User: The target is a RES family NAD+ phosphorylase from an unclassified Brevibacterium.

Target sequence: MGRDRVTLQAPSVSLDGFLSKYVRKGTRWHRAHRRTLGAWFYASGMEGRFDLPAPDGTCYVANTAEVAARELIGPDFIEQGIVSDSFLDDRVVSQIILPTEANCAKTTDKDAFKFRLSNEISSTADYELTQGWAKSFRAAGFTGIWYQPRYSPDKGRALALFGPGGVMDVECLDRRELREVVAEMIKLDVVSTSLASAYEILDEPLE

Starting nanobody, numbered sequentially: EVQLVESGGGVVQPGGSLRLSCVASRIDISSKSMAWYRQTPGNQRDWLATILSSGRIYYADSVKGRFTVSRDNAKNTVYLQMNSLRPEDTALYYCRDQDSAYWGQGTLVTVSS

A model of the two together, with the target as the first chain:
């Protein structure tokens, strides 16, 4: 099959009654980020899958440190089998306490199909499309998105949480070197690489 | 220069208890999230517990129910009460200011069988 098209469309029906997942304040989540930046950032740069435009933004967290790390290194590792040494050294994975409760659109629910949503929302590179879904979920009153992260298909779960764009302080329980987390999953080959496509991820903070 | 000095380590029998102290100088811990870690030779440091500036406390599953963290801001000190000690608790124990890169020097706990 030589077709390079996504079947998922922009939202065309009301998202009232879309499936929800309530996430409690105080639950433990993980975020990979540059060591020099804070652990919580609502991104508005429109480079992330579910980024909202300024003055709003989206913060991405994962259910485990391993999932956070896979989402961060996944593009380069899956495509080329390598991860940059400097990329690993510049980053940590923080275990954080969710600062607010969230009512998330549950995109992993089987009944999402009746809203014409497919798992392409988690896998497509068409971020204009996925950002359109994020806008529509926000307009429907959701404060985030509960989704299957692209590089953790089994038990991986991630949140894309909506809020005011920019940095927010968050309580951090633990910080691990990204290299340490990755080394538990794969044998590392150390190389230098371009960062543009390699850091496309739910967790990279932007200024 | 900021210093975190752990003390209270020693040799104890399985099932015993120890109380570790971490005394801070040149930082005020009352506004800090402070944590305890431990390390065995050849391994990464393992996170054990964090006491947040708000006073809320979180534990790793491996020590929950056996270890208790507390803080005395007037003494600029964090404590780790360790009960029901096991041989696998043998390690160097460190405290850390989670808002910065500062580590203590460590205090050795040996649980002898």
């Amino acid at each position: 099959m030589g077709r390079d098209r996504v079947t998922l469309q922009a939202p065309s029906v009301s998202l009232d009654g879309f499936l929800s997942k309530y996430v409690r304040k105080g639950t433990r989540w993980h975020r990979a980020h540059r060591r020099t930046l804070g652990a919580w950032f609502y991104a508005s740069g429109m480079e992330g899958r579910f980024d909202l435009p300024a003055p709003d933004g989206t913060c991405y967290v994962a259910n485990t440190a391993e999932v956070a790390a896979r989402e961060l290194i996944g593009p380069d590792f899956i495509e080329q089998g390598i991860v940059s040494d400097s990329f690993l050294d510049d980053r940590v994975v923080s275990q954080i306490i969710l600062p607010t409760e969230a009512n998330c659109a549950k995109t992993t629910d089987k009944d999402a199909f009746k809203f014409r949503l497919s798992n392409e929302i988690s896998s497509t590179a068409d971020y204009e499309l996925t950002q359109g879904w994020a806008k529509s979920f926000r307009a429907a009153g959701f404060t985030g998105i509960w989704y299957q992260p692209r590089y953790s298909p089994d038990k991986g779960r991630a949140l894309a949480l909506f809020g005011p764009g920019g940095v927010m302080d968050v309580e951090c329980l633990d910080r691990r070197e990204l290299r340490e987390v990755v080394a538990e999953m794969i044998k590392l080959d150390v190389v230098s690489t371009s960062l543009a496509s390699a850091y496309e991820i739910l967790d990279e903070p932007l200024e | 220069e900021v210093q975190l000095v752990e003390s209270g380590g020693g040799v104890v029998q399985p099932g015993g208890s120890l109380r570790l102290s971490c005394v801070a100088s040149r930082i005020d811990i009352s506004s800090k999230s402070m944590a305890w870690y431990r390390q065995t030779p050849g391994n990464q440091r393992d996170w054990l517990a964090t006491i947040l500036s708000s006073g809320r406390i979180y534990y790793a599953d491996s020590v929950k129910g056996r270890f208790t963290v507390s803080r005395d801001n007037a003494k600029n000190t964090v404590y780790l009460q360790m009960n029901s000690l096991r041989p696998e608790d043998t390690a160097l124990y460190y405290c850390r200011d989670q808002d910065s890169a500062y580590w203590g020097q460590g205090t050795l706990v040996t649980v002898s069988s």

Model: All structures and binding effects discussed here are computed predictions, and none is an experimental measurement.

User: The first step is Q98A, in the nanobody's CDR3. What does it do?

Model: Predicted binding is much stronger. Gln98 hydrogen-bonds to the backbone of the target's Leu173, whereas Ala98 rests against target Asp174 and forms a backbone-to-backbone hydrogen bond with Arg175. The small side chain probably lets CDR3 approach this target strand more closely.

The pose shifts too. The binder's Arg56 and Tyr58 gain polar contacts with target Glu171, while its Trp47 gives up contacts with target Leu173 and Asp174 and picks up Gln95. The Q98A design becomes the template.

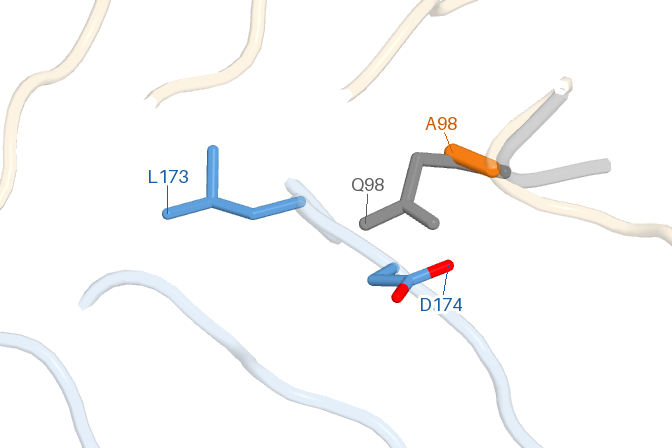
Q98A near target Leu173 and Asp174, with the old binder overlaid on the new pose; in close-ups the old side chain is gray, the new one orange and target residues blue. The close-ups each come from a single predicted structure, whose polar contacts are dashed; the description keeps to bonds found in a majority of the models.

User: What about R96H, also in CDR3?

Model: It scores below the template and is set aside. Arg96 forms a salt bridge with the target's Asp174, and His96 offers only a hydrogen bond. Histidine is shorter and mostly uncharged at neutral pH, so it is likely a poorer partner for that carboxylate.

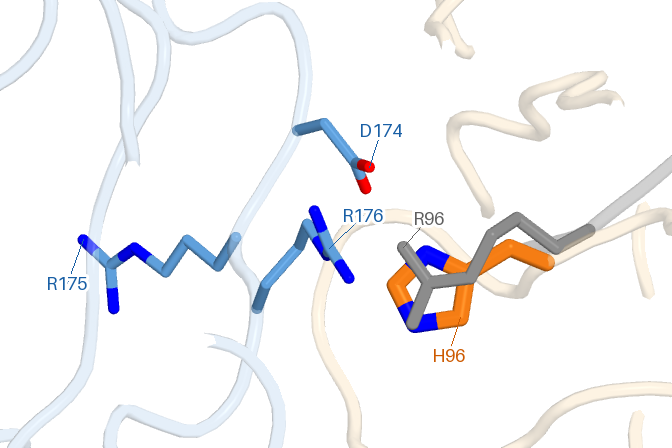
R96H with target Asp174, Arg175 and Arg176.

User: How does D99Y fare in the same loop?

Model: It is predicted to destabilize the complex greatly, so Asp99 stays. The aspartate only grazes the target's Arg175, yet with tyrosine no reliable pose emerges. Losing a negative charge near the arginine or adding a bulky ring could be responsible, but there are no new contacts to settle the matter.

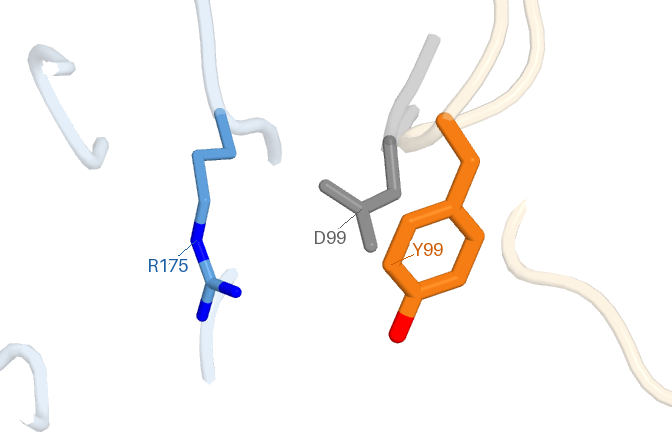
D99Y near target Arg175, with the variant overlaid on the earlier design's pose.

User: And A98E?

Model: Predicted affinity is far lower, and the template keeps Ala98. Alanine sits against the target's Asp174 while bonding through its backbone to Arg175. The glutamate variant has no dependable placement, plausibly because it brings a longer, negatively charged side chain to a snug spot beside another acid.

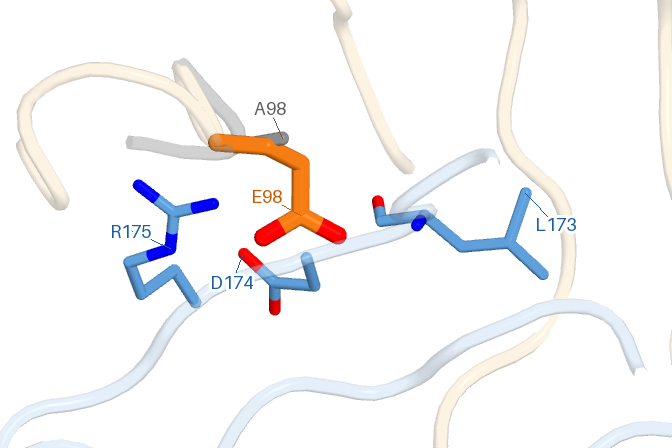
A98E near target Leu173, Asp174 and Arg175, with the variant overlaid on the earlier design's pose.

User: What happens with Y58L, in CDR2?

Model: This replacement scores far below the template and is dropped. Tyr58 lies against the target's Ile97 and Leu173 and hydrogen-bonds to its Glu171. With leucine, the binder cannot be placed with confidence. Leucine is hydrophobic but has neither the flat ring nor the hydroxyl, which suggests that hydrophobicity alone is not enough here.

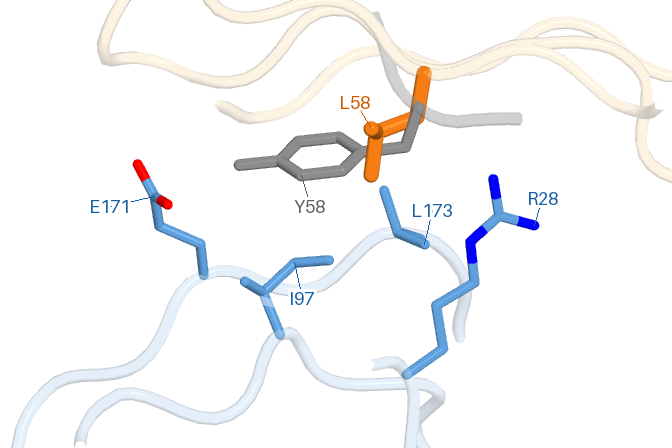
Y58L with target Arg28, Ile97, Glu171 and Leu173.

User: Back in CDR3, what does D99E do?

Model: It is predicted to stabilize the complex. Asp99 just brushes the target's Arg175, and Glu99 lightly touches both Arg175 and Cys172. An extra methylene may carry the negative charge closer to the arginine, although such faint contacts explain the gain only partly. Elsewhere, the binder's Trp47 regains its packing on target Asp174, and its Trp103 leaves target Glu180. The template now carries Q98A+D99E.

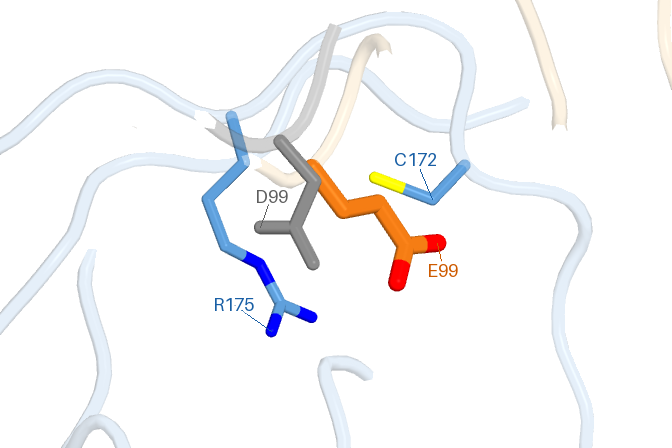
D99E with target Cys172 and Arg175.

User: How does Y58N compare?

Model: Predicted binding is weaker, so Tyr58 remains. Asn58 still touches the target's Leu173, but loses tyrosine's packing on Ile97 and its hydrogen bond to Glu171. The backbone of binder Tyr59 gains a hydrogen bond to target Arg28, apparently too little to make up for a small polar group covering less of the hydrophobic patch.

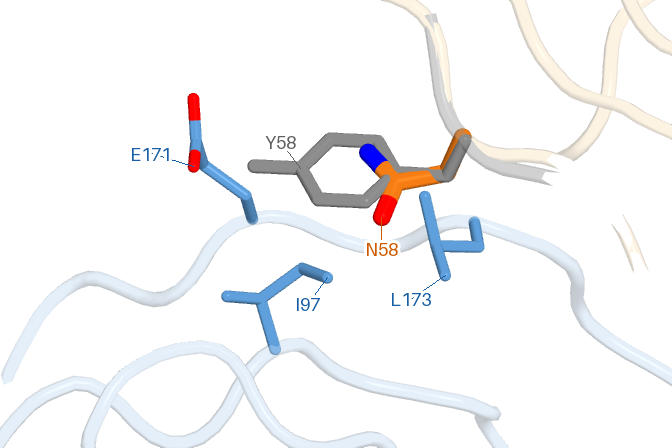
Y58N with target Ile97, Glu171 and Leu173.

User: And Y58Q, with a longer amide?

Model: It scores well below the template, which stays as it is. Gln58 keeps tyrosine's contacts with target Ile97 and Leu173, and trades the hydrogen bond to Glu171 for one to Arg28. The binder's Trp47 and Tyr59 also gain hydrogen bonds, to target Leu173 and Arg28 respectively. These contacts do not explain so large a loss. Possibly a flexible amide fits the surface less well than a rigid aromatic ring.

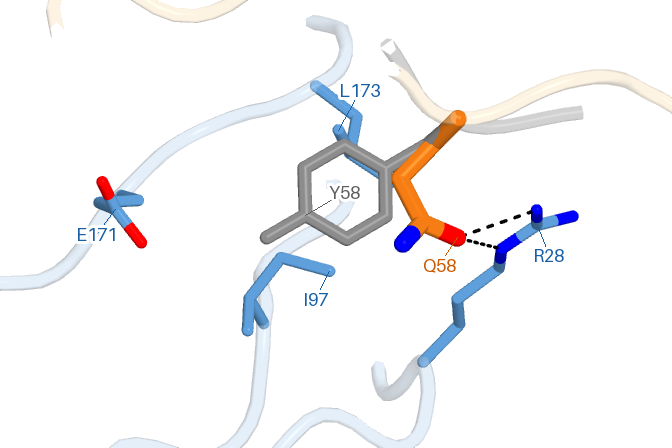
Y58Q with target Arg28, Ile97, Glu171 and Leu173.

User: What does Y58R give?

Model: Much lower predicted affinity, and it is not kept. The binder adopts a different pose, with Arg58 away from tyrosine's partners on the target, Ile97, Leu173 and Glu171. It instead hydrogen-bonds to the backbones of target Asp16 and Ala140 and lies against Gly141 and Phe142. Taken with leucine, asparagine and glutamine, this suggests that the original site favors tyrosine's ring.

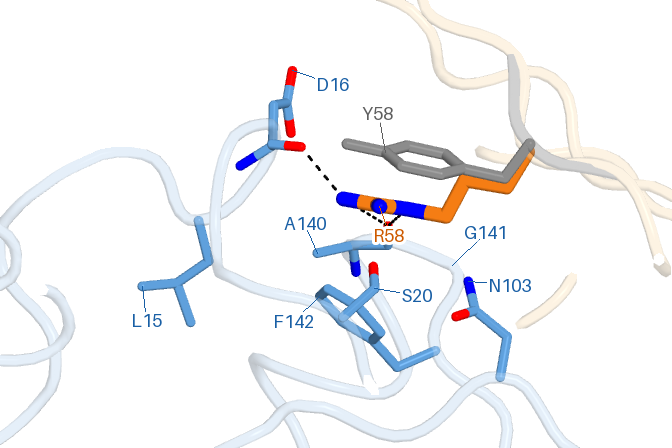
Y58R with target Leu15, Asp16, Ser20, Asn103, Ala140, Gly141 and Phe142, the old binder overlaid on the new pose.

User: Moving to CDR1, what about A35R?

Model: The replacement is predicted to destabilize the complex severely, and Ala35 is retained. Alanine makes only glancing contact with the target's Leu173, and the arginine variant yields no trustworthy pose. A light contact need not mean spare room: a long, charged side chain may crowd the binder's face where it meets this leucine.

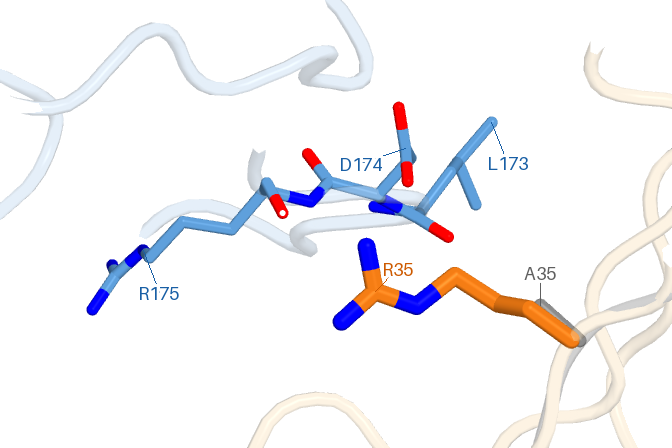
A35R near target Leu173, Asp174 and Arg175, with the variant overlaid on the earlier design's pose.

User: And S53R, in CDR2?

Model: Predicted affinity is higher. Ser53 has no consistent contact with the target, whereas Arg53 forms a salt bridge with target Asp169 and hydrogen-bonds through its own backbone to Glu171. A long, positive side chain seems well suited to this acidic loop.

Farther away, the binder's Gln44 engages target Glu180, and its Trp47 recovers a hydrogen bond to the backbone of target Leu173 while leaving Arg28 and Gln95. Binder Arg56 loses its salt bridge with target Glu171. The template becomes S53R+Q98A+D99E.

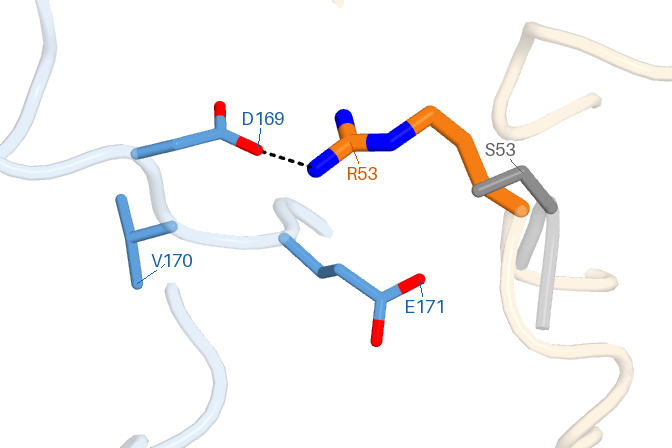
S53R with target Asp169, Val170 and Glu171, the old binder overlaid on the new pose.

User: Next door, how does L52I do?

Model: It scores below the template, so Leu52 stays. Leucine contacts both Glu171 and Leu173 of the target, and isoleucine only Glu171. The backbone of binder Arg53 and both the backbone and side chain of Ser54 lose their hydrogen bonds to that glutamate. Binder Ser33 and Arg53 find new polar contacts with it, and Ala98 meets target Leu173, evidently without compensating. Isoleucine branches closer to the backbone, which may disturb how CDR2 cradles the glutamate.

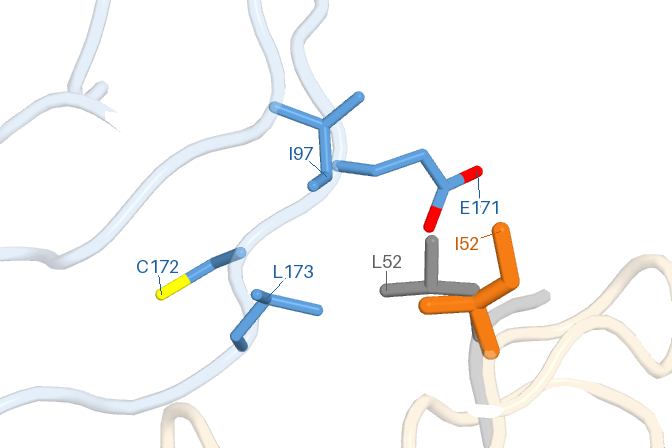
L52I with target Ile97, Glu171, Cys172 and Leu173.

User: What is the effect of A98K?

Model: Predicted binding is far weaker, and the replacement is discarded. Lys98 lies against the target's Cys172 and Leu173 and hydrogen-bonds to the Cys172 backbone, but alanine's backbone bond with target Arg175 is gone. So are the hydrogen bonds from binder Arg53 and Ser54 to target Glu171. Since neutral glutamine, acidic glutamate and basic lysine all trail alanine here, size is a likelier problem than charge.

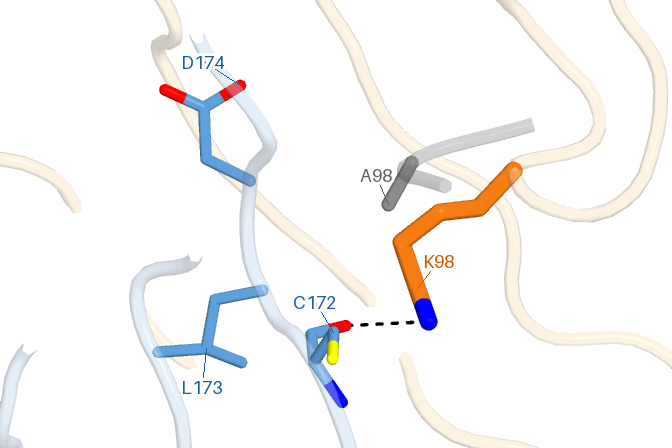
A98K with target Cys172, Leu173 and Asp174.

User: What about S33I, in CDR1?

Model: It scores far below the template, which keeps Ser33. Serine skims the target's Glu171 and Cys172, while isoleucine skims Cys172 and Leu173, and the pose shifts. Binder Gln44 loses its hold on target Arg176 and Glu180, although Arg45 forms a salt bridge with that glutamate and Trp47 returns to target Arg28 and Gln95. The branched side chain may nudge the binder out of place without adding useful packing of its own.

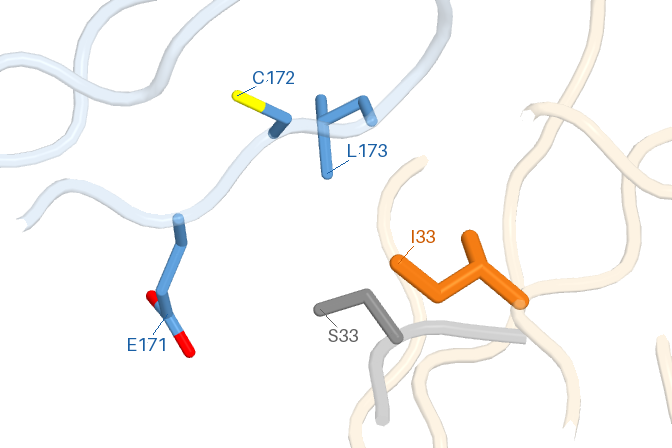
S33I with target Glu171, Cys172 and Leu173.

User: What does E99D do in the current template?

Model: It is predicted to destabilize the complex markedly, so Glu99 stays. In this template, glutamate packs against the target's Cys172 and Arg175 and forms a salt bridge with the arginine. Asp99 manages only a hydrogen bond from its backbone to Arg175. Binder Ala98 also loses its backbone bond to that residue, Ser54 a hydrogen bond to target Glu171, and Gln44 its contact with target Glu184. The charge is unchanged, so reach probably matters, in agreement with the earlier D99E step.

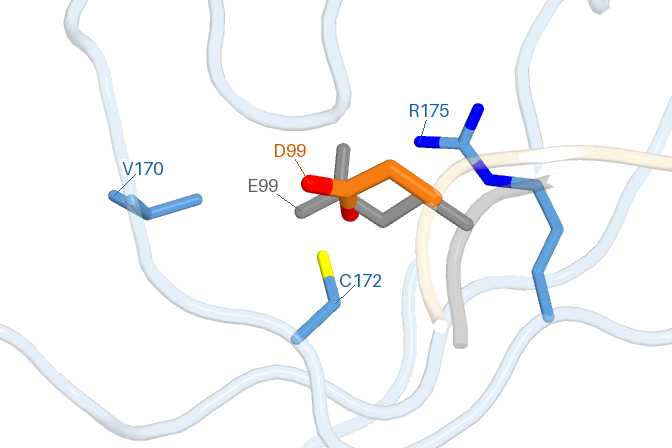
E99D with target Val170, Cys172 and Arg175.

User: Which design comes out best overall?

Model: The one carrying S53R+Q98A+D99E. Its predicted binding is much stronger than the starting nanobody's, and its interface is modelled with confidence.

Final sequence: EVQLVESGGGVVQPGGSLRLSCVASRIDISSKSMAWYRQTPGNQRDWLATILRSGRIYYADSVKGRFTVSRDNAKNTVYLQMNSLRPEDTALYYCRDAESAYWGQGTLVTVSS

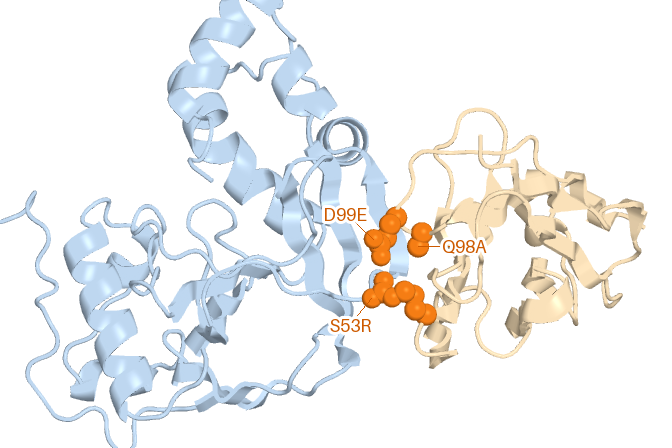
The whole final complex, with the target pale blue, the binder pale orange and the side chains that differ from the start as orange spheres.

User: So what does this target want from a binder?

Model: The predictions favor a binder that follows the target's loop and strand from Asp169 to Arg176, matching its charges and bonding to its backbone. On the binder, that means a long positive side chain at 53 for target Asp169, arginine at 96 for target Asp174, and glutamate at 99 for target Arg175. Position 98 does best small, with alanine allowing backbone pairing with that same arginine.

Around the target's Leu173, the favored binder residues are Leu52 and the aromatic Tyr58, which in the final model also covers target Arg28 and Ile97 and bonds to the Gly26 backbone. Binder Tyr37, Trp47 and Thr50 hold target Leu173 and Asp174, Ser54 bonds to target Glu171, and Gln44 reaches target Arg176 and the helical Glu180 and Glu184, though no step tests replacements at these five positions.

The predictions argue against bulky side chains at binder positions 33, 35 and 98, isoleucine at 52, histidine at 96, aspartate or tyrosine at 99, and giving up the tyrosine ring at 58.